A binder for this site on the twin-arginine translocation signal domain-containing protein from Faecalibacterium must recognize a surface made largely of β-strands, where small polar side chains mingle with charged and hydrophobic ones. The chemical problem is to cover the nonpolar groups without depriving their polar neighbours of hydrogen bonds. All structures and outcomes here are computed, not measured, so every effect on binding is a prediction.

The target sequence is: MKHTPPRKISRRTFLKTGAVAAAVMACAGTLSACWVQPDGNSDIVVTEKIKTIEGVKYTMSVDIITGINFNLNAEAGEGVAAPIFDENKFSVSFYSDKKKGYYIQDAKADSFTFNKENGSCWGRISSSTVENAAGIGFVDSDFTTNDRVEVKYQLAPGKNIIWKIRLESTATTTVR

The starting binder, a 112-residue nanobody, is: EVQLVESGGGLVQAGGSLRLSCVASGIIISKNPMAWYRQPPGNERDWVATILGDSTSYADSVKGRFTVSRDNAKNTLYLQMNSLEPEDTATYYCWDNNNHIWGQGTLVTVSS

Backbone model:
């Protein structure tokens, strides 16, 4: 690992990608889920709900229950520091398979809850914020499990981790 | 089987207080992200509060009046509702974010 550049992964204990002693994460059989970071300006894309990164097991849950919600659960292994997330570095997008495009892109959470003990967080964008931005009503039944929520976290300028997580059938407001 | 069961709803006058309970069975909720939602009559379900570990967040309409808490020994989530207003009338639901399950709800009616 280069120690000369003053730009390090300075998320304190967050996602120690620059300190990956394995340096290269091989993702057997899934190119879109690979944690390969050979240079500093590539985004990391995660499509699995559960992913372990540098000794922290992350579970990303998303739903569109009266808004757009993401819950990022973090379980640090023995001797591994809990991650620290800055709410201002999250952005959220809601992708429509029907439109082949986004209902809302790069929105900031209206509400954010952070568990300082383990680094887990829950971010929420209210239905009114989505309706104002996208022109859609959350009472409409157009959402399906082919749609996805994308949760982006800025690790460094020009470098993001992006969870792209499909909706589950139990994760919508349209079940009435 | 896994269940969330809400209780403690009822009729209360404006300005009054009520405490709702959500008892979990078949799962341990002590570490789960949990939330309270409510559905006013004839309206969609609205978010009320989130609990994540010891951290909590609240909808603006209930901040300062409602408190979410958890008793791990009883495997129970609580919602303390103070200074109730007629606009708080709704069926209140407990949500377990890990298991994606709802309780069956408990009705709160606030009369003026």
């Amino acid at each position: 690992m280069k120690h000369t550049p003053p730009r390090k992964i300075s998320r304190r204990t967050f996602l120690k990608t620059g300190a990956v002693a394995a340096a290269v994460m091989a993702c057997a059989g899934t190119l879109s889920a690979c944690w390969v970071q050979p240079d500093g300006n590539s985004d990391i894309v995660v499509t699995e709900k559960i992913k372990t990164i540098e000794g922290v097991k992350y579970t990303m849950s998303v739903d569109i229950i009266t808004g757009i919600n993401f819950n990022l659960n973090a379980e640090a292994g023995e001797g591994v520091a809990a991650p620290i997330f800055d709410e201002n570095k999250f952005s959220v997008s809601f992708y429509s398979d029907k439109k082949k495009g986004y209902y809302i892109q790069d929105a900031k959470a209206d509400s954010f809850t952070f568990n300082k003990e383990n680094g887990s967080c829950w971010g929420r964008i209210s239905s009114s914020t989505v309706e104002n931005a996208a022109g859609i009503g959350f009472v409409d039944s157009d959402f399906t499990t082919n749609d996805r929520v994308e949760v982006k976290y800025q690790l460094a300028p020009g470098k993001n981790i992006i969870w792209k997580i499909r909706l589950e059938s139990t994760a919508t407001t349209t079940v009435r | 089987e896994v269940q969330l069961v809400e209780s403690g709803g009822g009729l209360v006058q404006a300005g009054g207080s009520l405490r709702l309970s959500c008892v979990a069975s078949g799962i341990i909720i002590s570490k789960n992200p949990m939330a309270w939602y409510r559905q006013p009559p004839g309206n969609e379900r609205d978010w009320v509060a989130t609990i994540l570990g010891d951290s909590t967040s609240y909808a603006d309409s209930v901040k300062g009046r409602f408190t979410v808490s958890r008793d791990n020994a009883k495997n129970t989530l609580y919602l303390q509702m103070n200074s109730l207003e007629p606009e708080d009338t709704a069926t209140y639901y407990c949500w377990d974010n890990n298991n994606h399950i709802w309780g069956q709800g408990t009705l709160v009616t606030v009369s003026s």

Numbering runs sequentially along each chain, not by an antibody scheme. Each step mutates the parent, meaning the best nanobody so far, and is judged against it.

## Step 1: Positions 50 and 55

Thr50→Trp + Ser55→Leu alters CDR2, where Thr50 rests against target Trp122 and Ser55 hydrogen-bonds to the backbone of target Phe114. Predicted affinity is far lower, and the variant is discarded. No reliable binding geometry emerges. Crowding by the indole or loss of the serine hydroxyl could each be responsible.

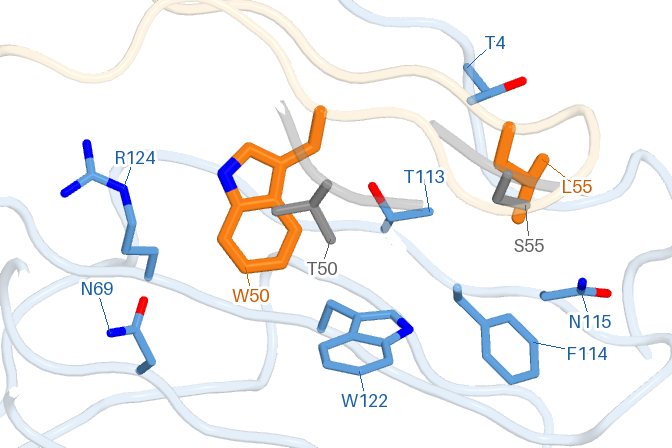
Thr50→Trp + Ser55→Leu near target Trp122 and Phe114, with old side chains gray, new ones orange and target residues blue. Each close-up shows one of several predicted models, with close polar atoms joined by dashes; only those that persist from model to model count as bonds in the text.

## Step 2: Positions 50 and 97

Thr50→Ser + Asn97→Thr changes a CDR2 and a CDR3 residue that both lie against target Trp122. The modelled interaction gets much weaker, so the parent stays. The complex is too uncertain to interpret, although disturbing the packing around that ring is a plausible cause.

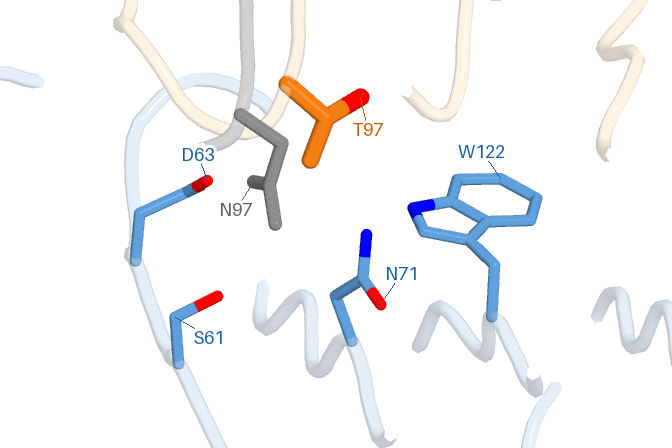
Asn97→Thr with target Ser61, Asp63, Asn71 and Trp122.

## Step 3: Position 52

Leu52→Phe enlarges a CDR2 side chain nestled among target Thr113, Asn115, Ser120 and Cys121. This mutation alone is predicted to be very harmful and is dropped. The model finds no dependable placement, perhaps because a rigid ring fits poorly where a branched chain sat.

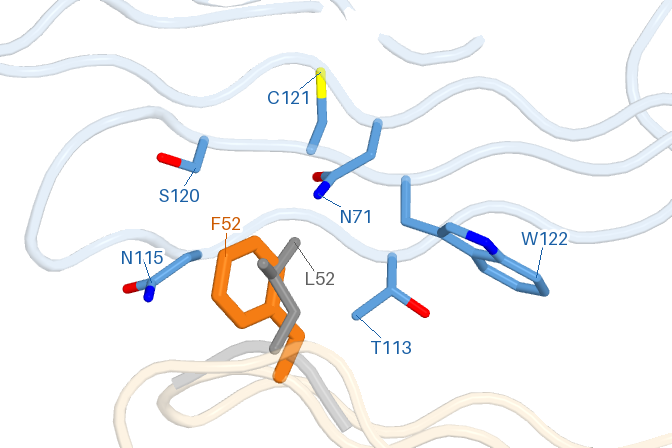
Leu52→Phe with target Thr113, Asn115, Ser120 and Cys121.

## Step 4: Positions 33, 53 and 57

In Pro33→Arg + Gly53→Ala + Ser57→Thr, the CDR1 proline contacts target Asn71 and Trp122, while in CDR2 the glycine grazes target Asn115 and the serine hydrogen-bonds to target Thr113. Predicted affinity is much lower, and the set is rejected. With no trustworthy complex, the loss cannot be assigned to any one mutation.

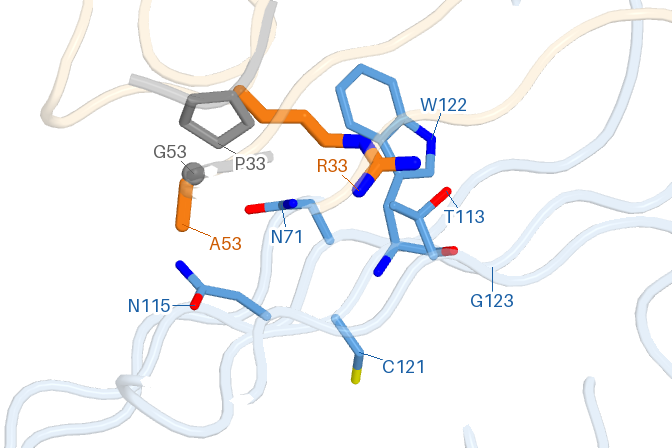
Pro33→Arg + Gly53→Ala, laid onto the parent's pose, near target Asn71, Asn115 and Trp122.

## Step 5: Positions 57 and 100

Ser57→Thr + His100→Arg replaces residues that hydrogen-bond to target Thr113 and, from CDR3, target Thr170. The modelled interaction gets stronger, and this variant becomes the parent. Thr57 keeps its bond and adds one to the backbone of target Phe112, while Arg100 forms a salt bridge with target Asp63. A long cation seems suited to this acidic patch, though the two contributions are not separated.

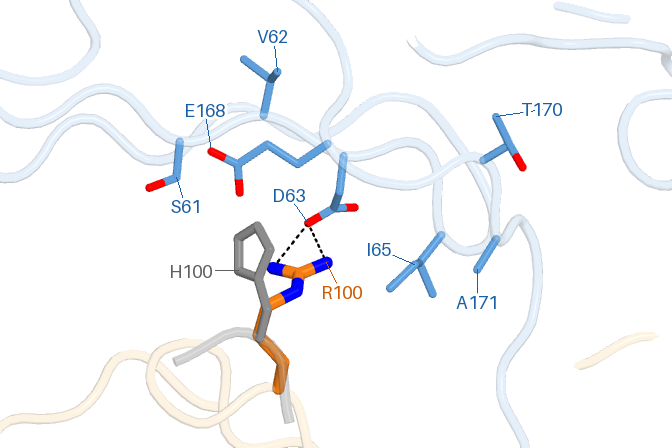
His100→Arg with target Asp63, Glu168 and Thr170.

## Step 6: Position 35

Ala35→Thr adds a hydroxyl and a methyl to a CDR1 residue touching target Trp122. Predicted affinity is far higher, and the mutation is carried forward.

Thr35 itself only brushes the ring. However, binder Trp47 and Thr57 now meet Trp122, and binder Asn98 hydrogen-bonds to target Asn71. Thr57 gives up its hydrogen bonds, and binder Tyr37 leaves target Thr66. The benefit therefore appears indirect, a resettling of the interface around the indole.

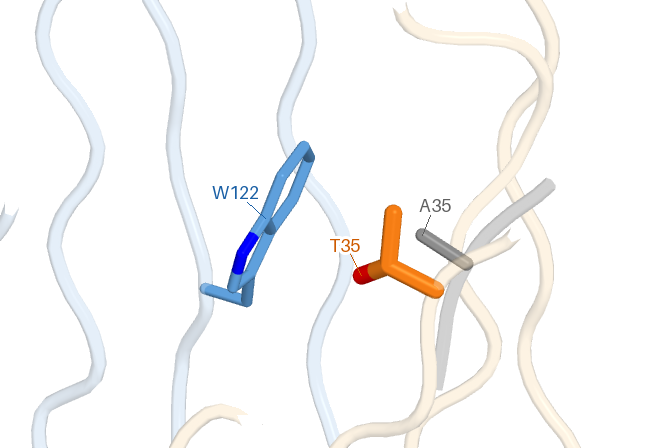
Ala35→Thr beside target Trp122.

## Step 7: Position 52

Leu52→Phe is applied to the new parent, whose leucine touches target Thr113, Phe114, Asn115, Ser120 and Cys121. The modelled interaction gets much weaker, and leucine stays. The ring reaches target Asn71 and Trp122 but abandons Thr113 and Phe114, suggesting that it cannot sit as leucine does.

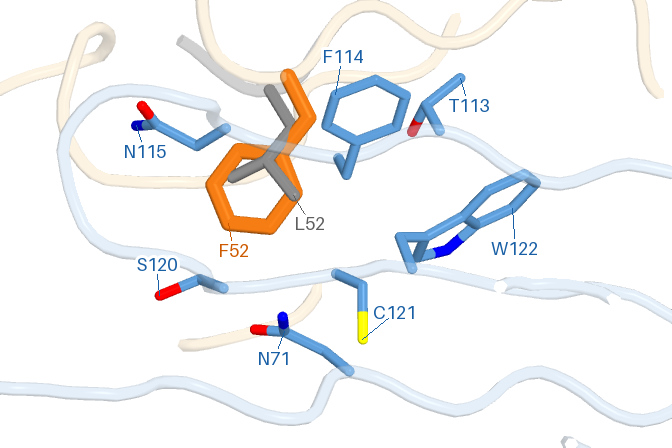
Leu52→Phe with target Asn71, Thr113, Phe114 and Trp122.

## Step 8: Positions 50 and 52

Thr50→Gly + Leu52→Val shrinks the residues facing target Trp122 and the target's Thr113–Asn115 and Ser120–Cys121 segments. The pair is predicted to be very harmful and is not retained. No convincing complex forms; the smaller residues may leave gaps, or glycine may loosen CDR2.

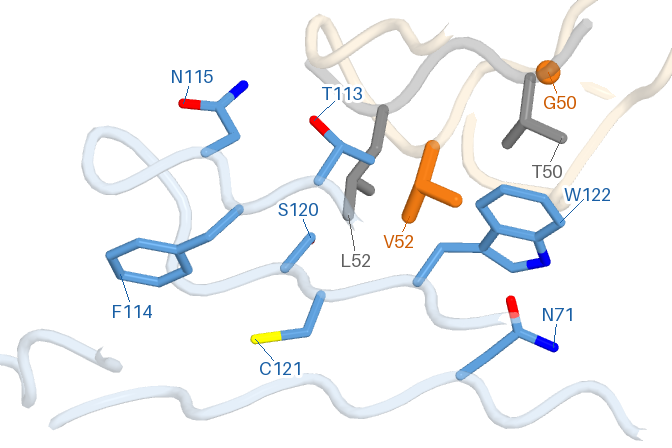
Thr50→Gly + Leu52→Val near target Thr113, Asn115 and Trp122.

## Step 9: Positions 33, 52 and 55

Pro33→Leu + Leu52→Phe + Ser55→Lys alters the contact with target Asn71, the packing around target Cys121 and the hydrogen bond to target Phe114. Predicted affinity is far lower, leaving the parent in place. The binding mode is unresolved. Since Phe52 alone is so costly, little can be inferred about the other mutations.

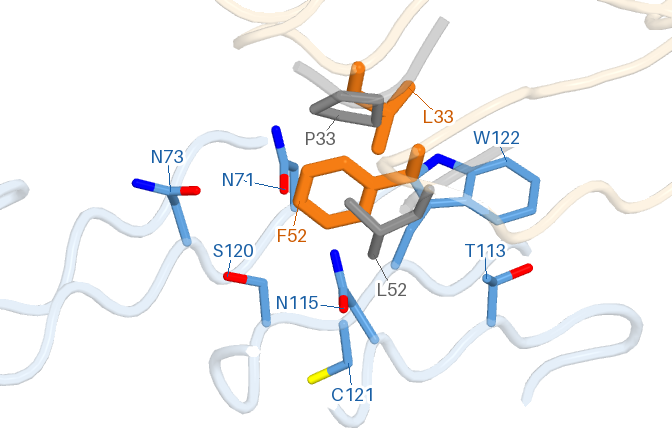
Pro33→Leu + Leu52→Phe near target Asn71, Asn115 and Cys121.

## Step 10: Position 57

Thr57→Ser removes a methyl from a residue lying against target Thr113 and Trp122. It is predicted to be harmless but no improvement, so threonine remains. Ser57 only skims these residues, while binder Ser55 gains contact with Thr113, possibly in compensation.

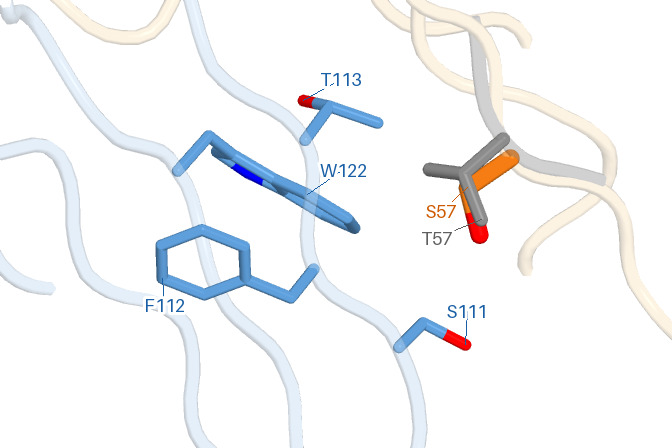
Thr57→Ser with target Ser111, Phe112, Thr113 and Trp122.

## Step 11: Positions 52, 95 and 97

Leu52→Tyr + Trp95→Asn + Asn97→Thr combines the CDR2 leucine site with two in CDR3: Trp95 covers target Ile65, and Asn97 lightly meets target Ser61, Asp63 and Asn71. The modelled interaction gets weaker, and the variant is set aside.

Tyr52 hydrogen-bonds to target Asn71 and Asn73 but leaves Thr113. Asn95 makes no lasting contact, and Thr97 stays marginal. The new polar bonds may not repay the lost hydrophobic packing.

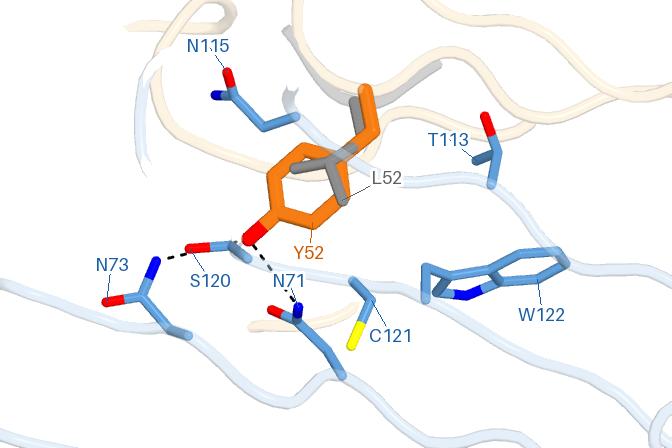
Leu52→Tyr with target Asn71, Asn73, Thr113 and Trp122.

## Step 12: Positions 31, 33 and 95

Lys31→Asn + Pro33→Thr + Trp95→Tyr changes a CDR1 lysine at the fringe of target Asn73, the proline against target Asn71 and the indole on target Ile65. Predicted affinity is higher, and all three enter the parent.

Thr33 hydrogen-bonds to Asn71 while touching both it and target Trp122, Tyr95 still covers Ile65, and Asn31 remains peripheral. An unfavorable approach of binder Asp54 to target Glu117 also disappears. A hydroxyl plausibly suits the Asn71 amide, but no mutation can be credited alone.

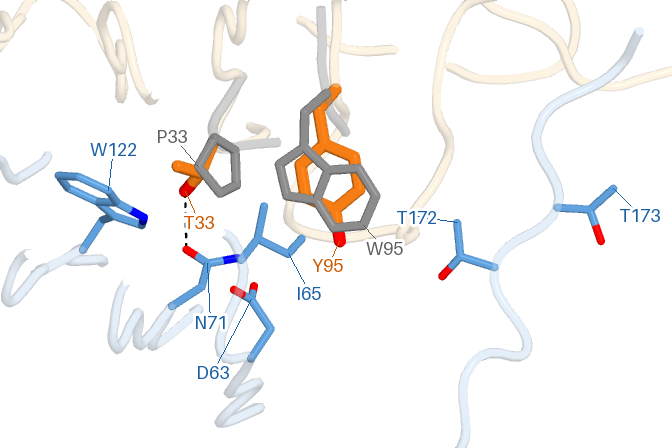
Pro33→Thr + Trp95→Tyr with target Ile65, Asn71 and Trp122.

## Step 13: Position 57

Thr57→Ser is tested in this parent, where the threonine still contacts target Thr113 and Trp122. Predicted affinity is essentially unchanged, and the parent is kept. The serine's contacts are faint, and small gains and losses elsewhere seem to cancel. The methyl thus appears dispensable.

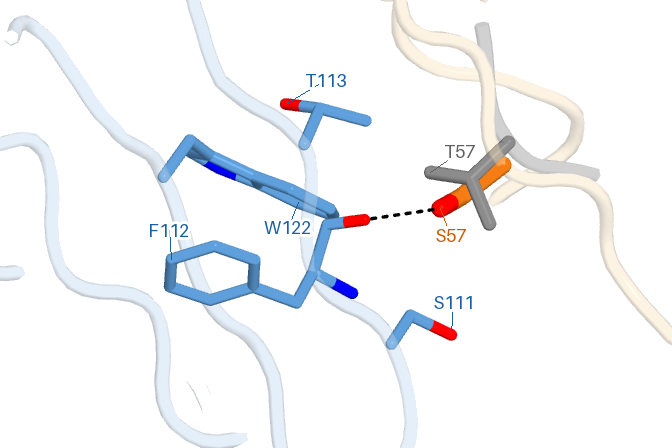
Thr57→Ser beside target Thr113 and Trp122.

## Step 14: Positions 33 and 100

In Thr33→His + Arg100→Tyr, the threonine engages target Asn71 and Trp122. The arginine, in this parent, forms a salt bridge with target Glu168 and hydrogen-bonds to the backbone of target Val62. The combination is predicted to be harmful and is discarded.

Both hydrogen bonds survive, but His33 exchanges Trp122 for target Asn73, and neutral Tyr100 lies against Glu168 without pairing its charge. Either loss could explain the decline.

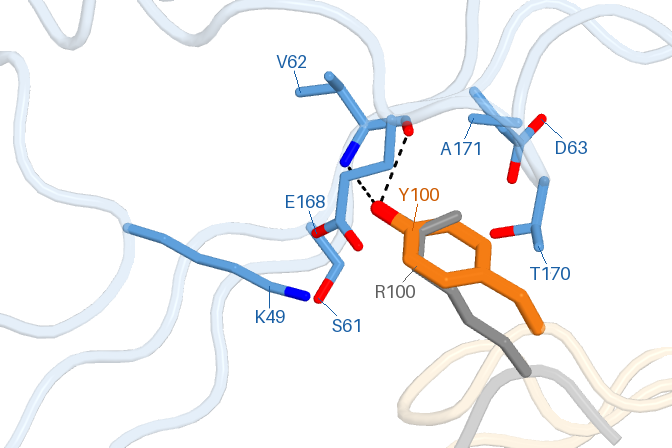
Arg100→Tyr with target Val62, Asp63, Glu168 and Thr170.

## Step 15: Position 52

Leu52→Phe now acts on a parent whose leucine still spans target Thr113–Asn115, Ser120 and Cys121. Predicted affinity is much lower, so leucine is retained. The ring keeps those contacts and adds target Trp122, yet binder Ser55 loses its hydrogen bonds to target Thr113 and Phe114. The extra bulk probably displaces CDR2 from the target strand.

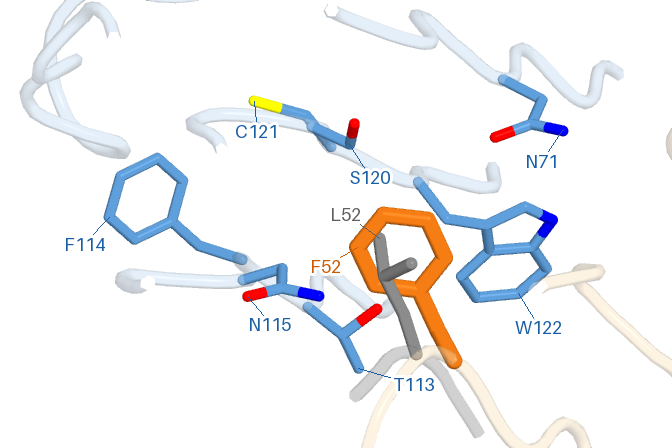
Leu52→Phe with target Thr113, Phe114, Cys121 and Trp122.

## Step 16: Positions 56, 95 and 101

Thr56→Asn + Tyr95→Ala + Ile101→Tyr involves a CDR2 residue grazing target Thr113, the ring on target Ile65 and a CDR3 residue without a persistent contact. The modelled interaction gets weaker, and the parent stands.

Asn56 gains a backbone hydrogen bond to Thr113, but neither Ala95 nor Tyr101 holds the target, and binder Asp54 again approaches target Glu117. As in step 11, losing the ring over Ile65 is a likely contributor.

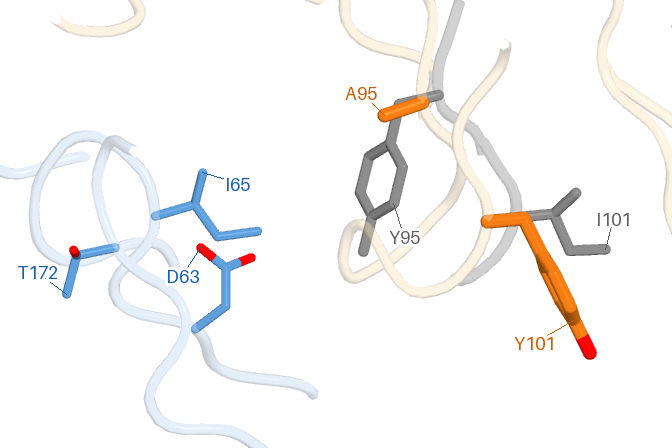
Tyr95→Ala + Ile101→Tyr with target Asp63, Ile65 and Thr172.

## Step 17: Position 50

Thr50→Arg puts a long cation in place of the compact residue against target Trp122. The mutation is predicted to be very harmful and is rejected. No credible complex results. Arginine may be too large here, and the nearby target Arg124 could repel it.

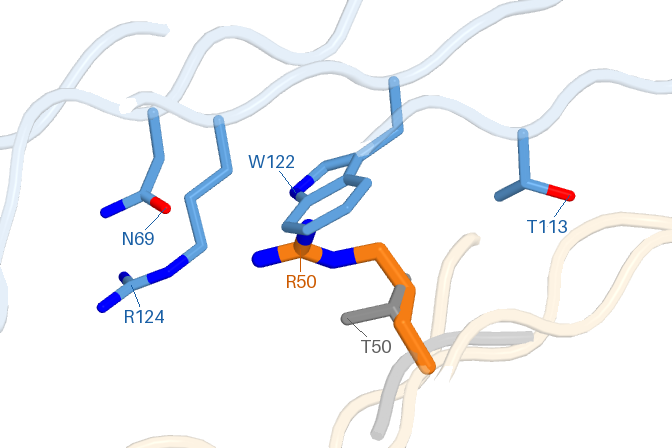
Thr50→Arg, laid onto the parent's pose, with target Asn69, Thr113, Trp122 and Arg124.

## What the predictions favor

The best design is the parent from step 12, carrying Lys31→Asn + Pro33→Thr + Ala35→Thr + Ser57→Thr + Trp95→Tyr + His100→Arg. Its predicted affinity is far higher than that of the starting nanobody, and its interface is modelled with confidence.

Its sequence is: EVQLVESGGGLVQAGGSLRLSCVASGIIISNNTMTWYRQPPGNERDWVATILGDSTTYADSVKGRFTVSRDNAKNTLYLQMNSLEPEDTATYYCYDNNNRIWGQGTLVTVSS

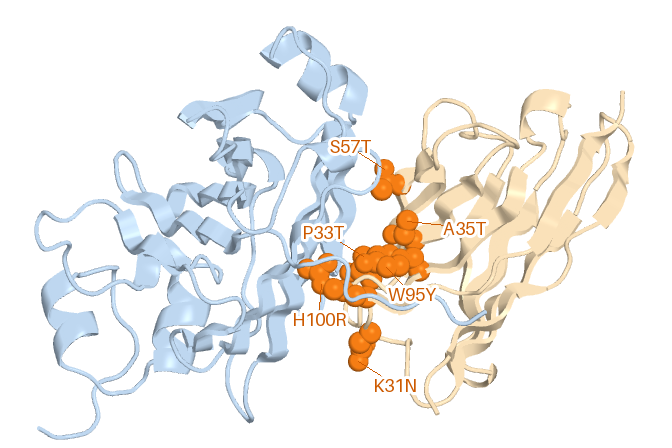
The final complex, with the target pale blue, the binder pale orange and side chains that differ from the start as orange spheres.

The predictions favor surrounding target Trp122 with compact threonines at binder positions 33, 50 and 57, alongside framework Trp47. Thr35 seems to support this arrangement indirectly, and position 57 accepts serine equally well. Leucine at 52 fits the neighbouring target strands, while Ser55 hydrogen-bonds to target Thr113 and Phe114.

Target Ile65 appears to want aromatic cover, supplied by binder Tyr95 with framework Tyr37 and Trp102. Target Asn71 takes hydrogen bonds from binder Thr33 and Asn98, and the acidic patch of target Asp63 and Glu168 suits arginine at 100.

The changes to avoid are phenylalanine at 52 and arginine at 50. On evidence from combined mutations only, the predictions also disfavor other replacements at 50, 52 and 55, loss of the ring at 95 and loss of the charge at 100.